The target is a LOG family protein from a Planctomycetota bacterium.

Target sequence: MPRIVTVFGASSARPGSAEYGEALRLGRLLAEAGLSVCNGGYGGTMEASARGAREAGGHAIGITNALFDPHTANRYIDDERKAPDFHERLRRLLELGDAYICLRGSVGTLTEFSLAWTLLQTGALSPRPLICVGPAWRAVLNTYRAYLPVRPKDLALITLVDTVEDAVSVIRGTLPCPSAP

Starting minibinder sequence: GEWINVGDLSKKKQKKIKKFAKKDFDSDSDDAPVLIRYIGDNMFVVVSNFASKKQRKKVKDYLDSLR

This is the structural model for those sequences.
Amino acid sequence: MPRIVTVFGASSARPGSAEYGEALRLGRLLAEAGLSVCNGGYGGTMEASARGAREAGGHAIGITNALFDPHTANRYIDDERKAPDFHERLRRLLELGDAYICLRGSVGTLTEFSLAWTLLQTGALSPRPLICVGPAWRAVLNTYRAYLPVRPKDLALITLVDTVEDAVSVIRGTLPCPSAP
Amino acid sequence: GEWINVGDLSKKKQKKIKKFAKKDFDSDSDDAPVLIRYIGDNMFVVVSNFASKKQRKKVKDYLDSLR
Repeated sequence: MPRIVTVFGASSARPGSAEYGEALRLGRLLAEAGLSVCNGGYGGTMEASARGAREAGGHAIGITNALFDPHTANRYIDDERKAPDFHERLRRLLELGDAYICLRGSVGTLTEFSLAWTLLQTGALSPRPLICVGPAWRAVLNTYRAYLPVRPKDLALITLVDTVEDAVSVIRGTLPCPSAP
Repeated sequence: GEWINVGDLSKKKQKKIKKFAKKDFDSDSDDAPVLIRYIGDNMFVVVSNFASKKQRKKVKDYLDSLR
């Protein structure tokens, strides 16, 4: 089975925006690296990363929320998995990913990031990359370090990179081609 | 953090790396900017993005000496 990368980011990014273009490029790069994209299946960066993956011949898994019906998954999801509620959807997004990439996002992205971070910190999930991309995340994490009682070992669990190219490079360096089952 | 793959080094060298991380960075403590982590059986040295330049250089120099 190919490795799965769960991608988080703003649901509000519009085609033509810098944020959408970044997510589109990320999806293409992940597919070109033989990695499947996983996300929440709706709009914005979820649509963009799924589109980039599919246009590059890869796969896109969308974990949607039955409570959002009749809101449908974007047309680039080729493997939709509908969760019964918000909490189960969040659990599945994190459980399925062999690595996580957080793009710039809002409250939903912060929720996903924070749970991934906690599950890695407590050992509830086995070690895997948790990657944050760009200067907004650097500023956020510096603020956490300055004002919150986060420990140096907690911060070490998060990988800060400047670009989506760097994010994929980290994943390729930590999750080599999977062995045959 | 920056994930440095050391799983391709001998088990003897991996044991030395674990000792180095514990001795020089207290890698098991809450304050450690350097961690030992495994993906499957493959060992990594994880250096916090917030580690000082001196700390990062010390890790990289040590690991380079083992290659």

All structures and binding outcomes described here are computational predictions rather than measurements.

## Trial 1: Position 28

Changing the binder's aspartate 28 to serine increases predicted affinity. This loop residue only grazes target Lys153, both before and after the substitution, so the contacts do not explain the gain. The Ser28 design becomes the baseline, against which the next substitution is judged.

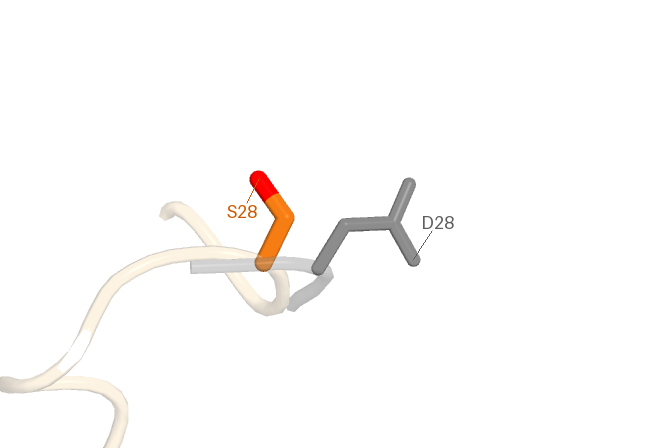
Aspartate 28 to serine, with the old side chain gray and the new one orange; target residues, blue in close-ups, are too distant to be drawn here. Each close-up shows one of several predicted models, with close polar atoms joined by dashes; a bond that most other predictions lack is treated as absent in the text.

## Trial 2: Position 49

With asparagine 49 changed to tyrosine, the binder is predicted to bind far more weakly. Asn49, in a loop, rests against target Leu160 and hydrogen-bonds to its backbone. The variant has no reliably predicted binding arrangement. A bulky ring probably cannot reproduce the amide's short-range hydrogen bond. Asn49 stays.

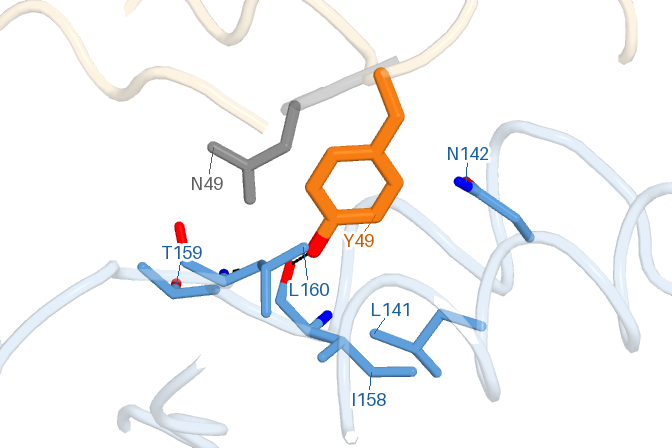
Asparagine 49 to tyrosine, with target Leu141, Asn142, Ile158, Thr159 and Leu160.

## Trial 3: Position 35

Substituting leucine 35 to valine reduces predicted binding. From the binder's second strand, Leu35 lies against target Lys153, Ala156 and Leu157, whereas valine touches only Lys153. Both side chains are hydrophobic, but valine is one carbon shorter and apparently cannot reach across this helical patch. The baseline keeps leucine.

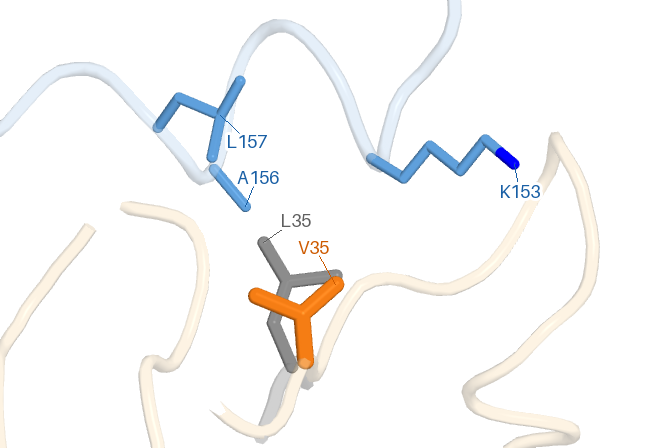
Leucine 35 to valine, with target Lys153, Ala156 and Leu157.

## Trial 4: Position 50

The substitution of phenylalanine 50 to glutamate is predicted to be severely damaging. The binder's Phe50 extends from a loop to nestle among target Leu141, Asn142, Arg145, Leu155 and Leu160. With glutamate, the binder cannot be placed with confidence. Although Arg145 could offer a salt bridge, putting a charge among leucines is probably too costly. Phe50 is retained.

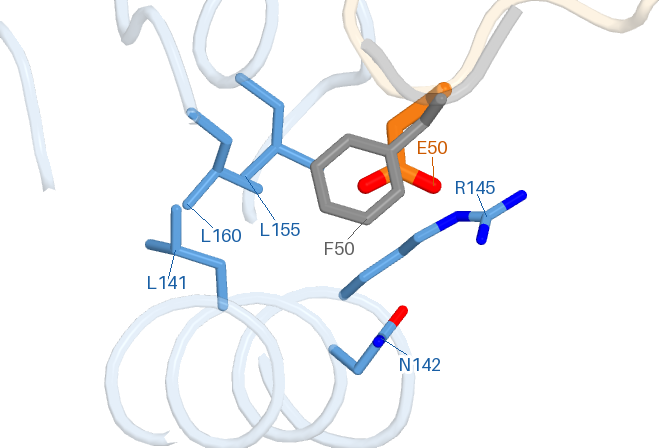
Phenylalanine 50 to glutamate, overlaid on the earlier design's pose, with target Leu141, Asn142, Arg145, Leu155 and Leu160.

## Trial 5: Position 50

Predicted affinity decreases sharply on changing phenylalanine 50 to histidine. Again, no dependable model of the complex emerges. Histidine preserves a flat aromatic ring, but it is smaller and more polar, which suggests that the target's leucine-rich site needs nonpolar surface as well as ring shape. The baseline stands.

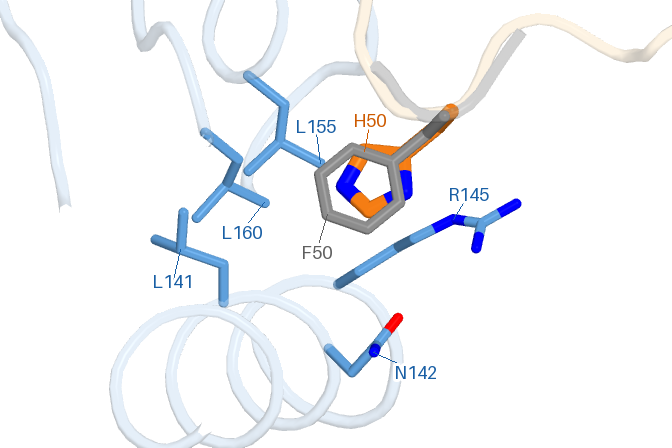
Phenylalanine 50 to histidine, overlaid on the earlier design's pose, with target Leu141, Asn142, Arg145, Leu155 and Leu160.

## Trial 6: Position 37

Changing arginine 37 to glutamine is computed to be favorable. Both side chains lean from the binder's second strand onto target Pro127, so no new contact accounts for the gain. Possibly a shorter, neutral residue sits more comfortably near the target's positively charged Arg128. Gln37 joins Ser28 in the baseline.

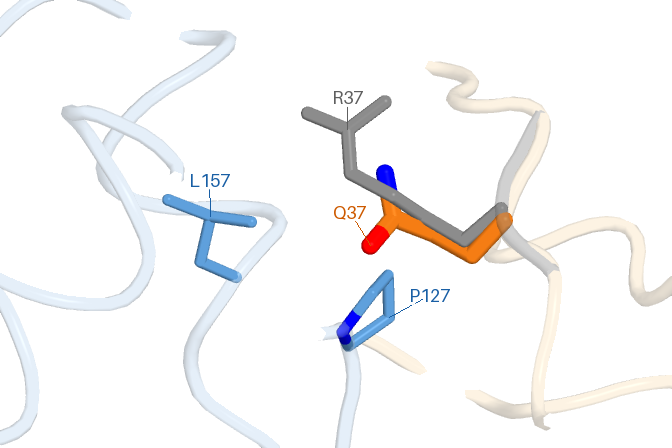
Arginine 37 to glutamine, with target Pro127 and Leu157.

## Trial 7: Position 49

The substitution of asparagine 49 to aspartate is predicted to be tolerated, with little change in binding. Aspartate keeps the hydrogen bond to the backbone of target Leu160, although it no longer packs against that residue. The two side chains are nearly identical in shape, and each has an oxygen that can accept a hydrogen bond. With no clear gain, the baseline keeps Asn49.

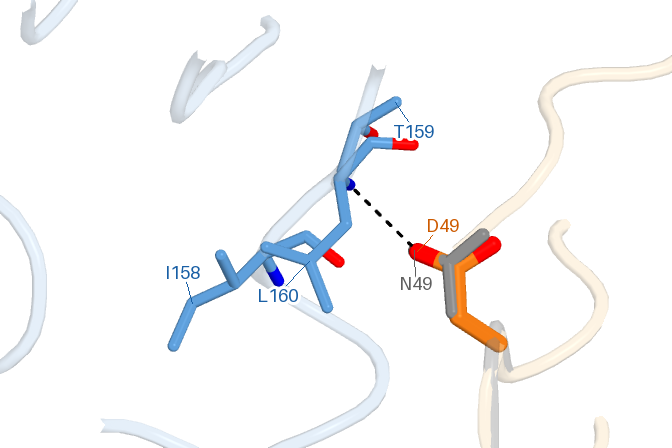
Asparagine 49 to aspartate, with target Ile158, Thr159 and Leu160.

## Trial 8: Position 37

Changing glutamine 37 to tryptophan gives a binder predicted to bind more weakly. Tryptophan keeps the contact with target Pro127 and adds one with Leu157, but the binder's Leu35 loses touch with target Lys153. The large ring may disturb the neighboring packing, so an added contact need not be a net benefit. Gln37 remains.

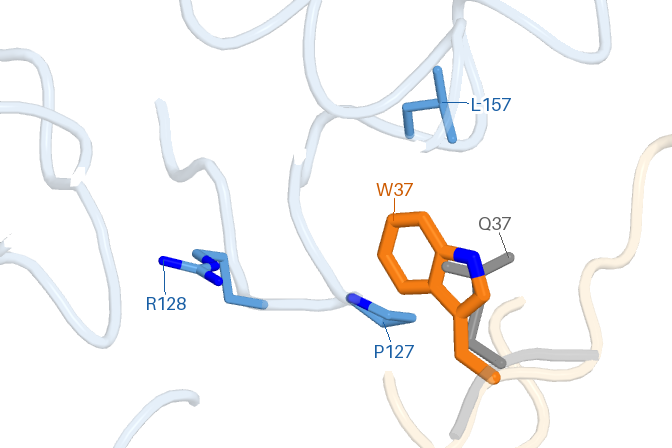
Glutamine 37 to tryptophan, with target Pro127, Arg128 and Leu157.

## Trial 9: Position 9

Predicted binding is essentially unchanged by the substitution of leucine 9 to phenylalanine. Neither side chain makes a persistent contact with the target from this binder loop, so the larger hydrophobic group appears to have nothing to engage. The substitution is not carried forward.

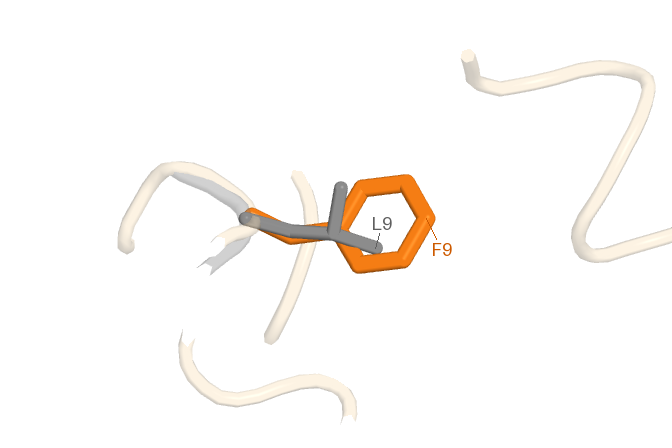
Leucine 9 to phenylalanine, with no target residue near enough to be drawn.

## Trial 10: Position 3

Changing tryptophan 3 to glutamine greatly reduces predicted binding. Trp3, on the binder's first strand, packs against target Arg128, Pro129 and Thr174 and hydrogen-bonds to Thr159. Glutamine merely brushes Thr159, Val170 and Thr174, and a new contact between binder Ile39 and target Pro127 does not make up the loss. Tryptophan likely suits this site because it combines a broad packing surface with a hydrogen-bond donor. The baseline keeps it.

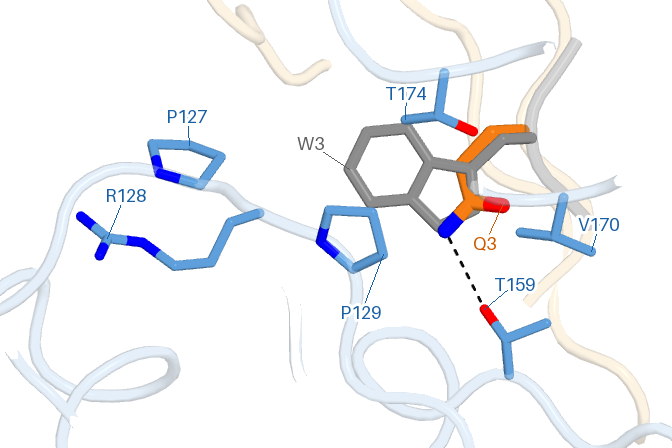
Tryptophan 3 to glutamine, with target Pro127, Arg128, Pro129, Thr159, Val170 and Thr174.

## Trial 11: Position 49

The substitution of asparagine 49 to leucine is computed to be strongly unfavorable. Leucine packs against target Leu141 and Leu160, but its side chain cannot hydrogen-bond to the Leu160 backbone. Together with the tyrosine and aspartate results, this suggests that a short, well-placed polar group matters more here than hydrophobic contact. Asn49 is kept.

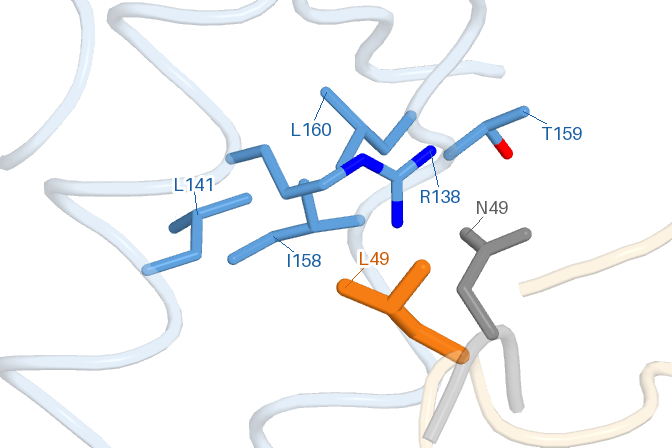
Asparagine 49 to leucine, with target Arg138, Leu141, Ile158, Thr159 and Leu160.

## Trial 12: Position 33

Changing proline 33 to valine is predicted to be advantageous. Proline has no lasting target contact from this loop, and valine only skims target Pro152. Next door, however, binder Ala32 regains a backbone-to-backbone hydrogen bond with target Lys153 that was present in the starting design. Removing proline's constraint on the backbone may let the loop settle against the target. Val33 enters the baseline.

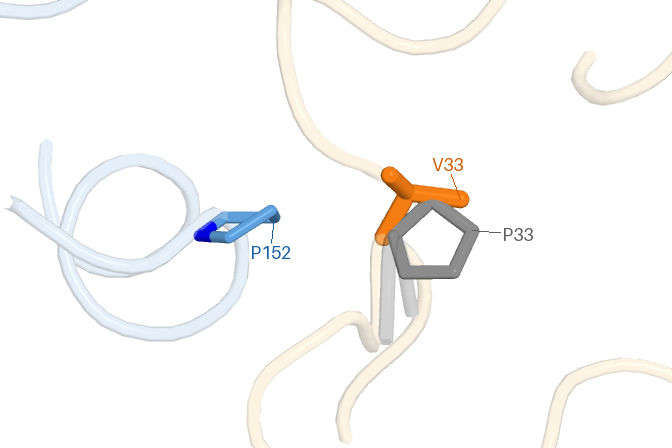
Proline 33 to valine, with target Pro152.

## Trial 13: Position 49

On the Val33 baseline, changing asparagine 49 to aspartate leaves predicted affinity about the same. As before, the hydrogen bond to the target's Leu160 backbone survives while this residue's packing on Leu160 is lost. Binder Phe50 picks up contact with Leu160, and binder Ile39 with target Leu175, without a net benefit. The result again points to the hydrogen bond as the main requirement, and Asn49 stays.

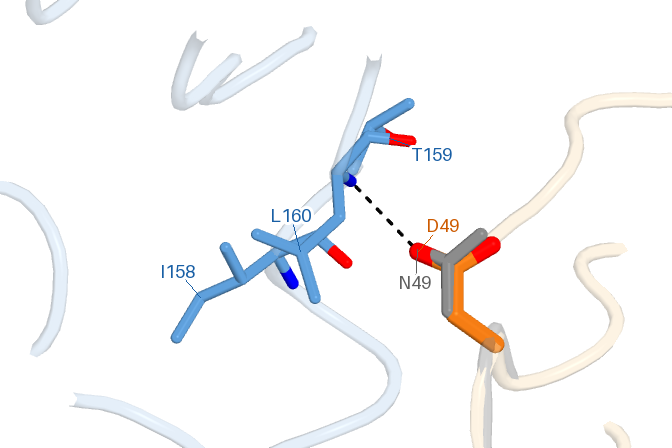
Asparagine 49 to aspartate in the Val33 design, with target Ile158, Thr159 and Leu160.

## Trial 14: Position 50

Changing phenylalanine 50 to histidine in the current baseline decreases predicted affinity, though less severely than in trial 5. Here Phe50 contacts target Leu141, Arg145 and Leu155. Histidine holds on to the latter two but loses Leu141, and binder Leu35 also loses target Leu157. The smaller, polar ring seems to fill the site poorly, so phenylalanine remains.

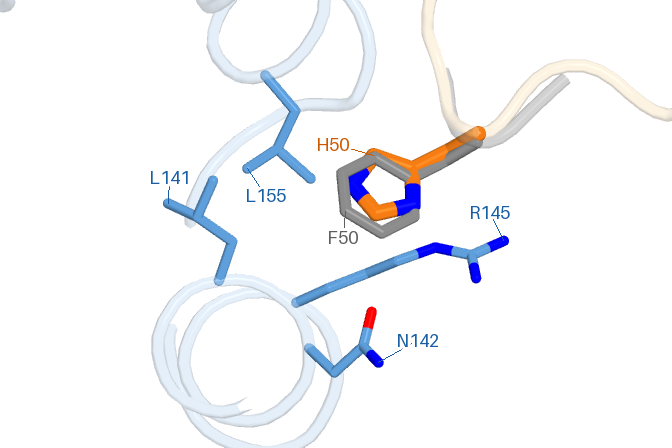
Phenylalanine 50 to histidine in the Val33 design, with target Leu141, Asn142, Arg145 and Leu155.

## Trial 15: Position 39

Predicted binding is reduced by the substitution of isoleucine 39 to glutamate. Ile39, on the binder's second strand, sits against target Thr174. Glutamate instead touches target Leu175 and forms a salt bridge with target Arg3, while binder Leu35 loses contact with target Leu157. The charge pair apparently does not repay the lost packing. Ile39 is retained.

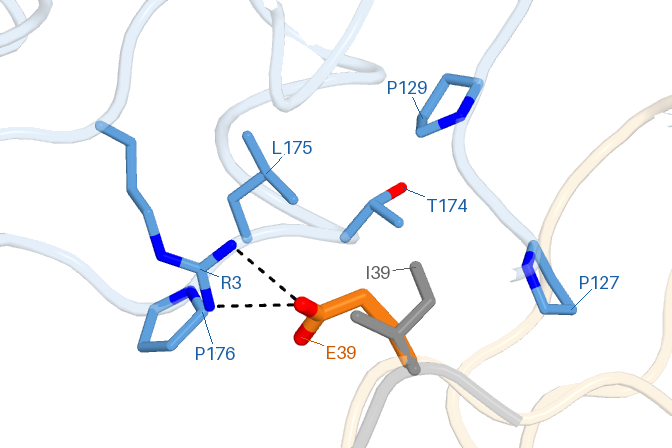
Isoleucine 39 to glutamate, with target Arg3, Pro127, Pro129, Thr174, Leu175 and Pro176.

## Trial 16: Position 28

Changing serine 28 to aspartate, the original residue, is computed to be roughly neutral. Either side chain makes only glancing contact with target Lys153. The advantage of serine in trial 1 therefore does not reappear in this background, and it should not be read as a firm preference. The baseline keeps Ser28.

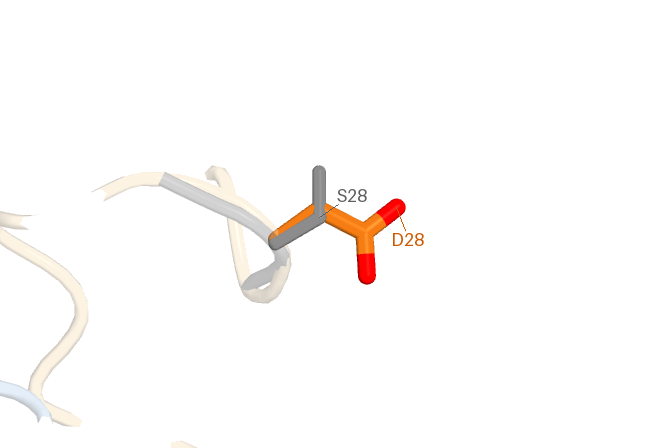
Serine 28 to aspartate, with no target residue near enough to be drawn.

## The resulting design

The best design overall is the baseline from trial 12, carrying aspartate 28 to serine, proline 33 to valine and arginine 37 to glutamine. It is predicted to bind far more tightly than the starting design, and its interface is modelled with confidence.

Final sequence: GEWINVGDLSKKKQKKIKKFAKKDFDSSSDDAVVLIQYIGDNMFVVVSNFASKKQRKKVKDYLDSLR

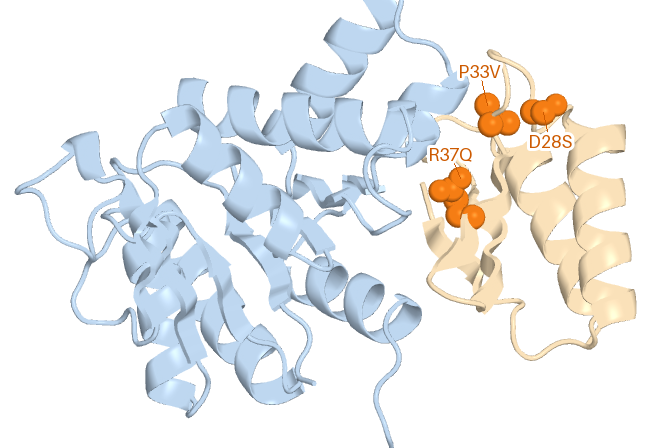
The whole final complex, with the target pale blue, the binder pale orange and the side chains that differ from the start as orange spheres.

## What the target wants

The predictions favor large aromatic side chains at two binder positions. Trp3 covers the target's Pro127 to Pro129 loop and Thr174 while hydrogen-bonding to Thr159, and Phe50 fits against target Leu141, Arg145 and Leu155. Binder position 49 needs a short polar side chain, asparagine or aspartate, to meet the target's Leu160 backbone. Along the binder's second strand, the predictions favor leucine at 35, neutral glutamine at 37 and isoleucine at 39. In the preceding loop, valine at 33 is preferred to proline.

Other contacts appear in both the starting and final models, though their importance is untested. Binder Gly1 hydrogen-bonds to target Ala156, Ile158 and Thr159. Binder Asp30 forms salt bridges with target Arg151 and Lys153, and both it and Ala32 hydrogen-bond to the Lys153 backbone. Binder Phe44 and Ser48 rest on target Thr174 and Ala156, respectively.

The predictions argue against smaller, polar replacements at binder positions 3 and 50, tyrosine or leucine at 49, a shortened side chain at 35, tryptophan at 37 and glutamate at 39. They favor preserving the aromatic packing and backbone hydrogen bonds, and seeking gains through modest substitutions around them.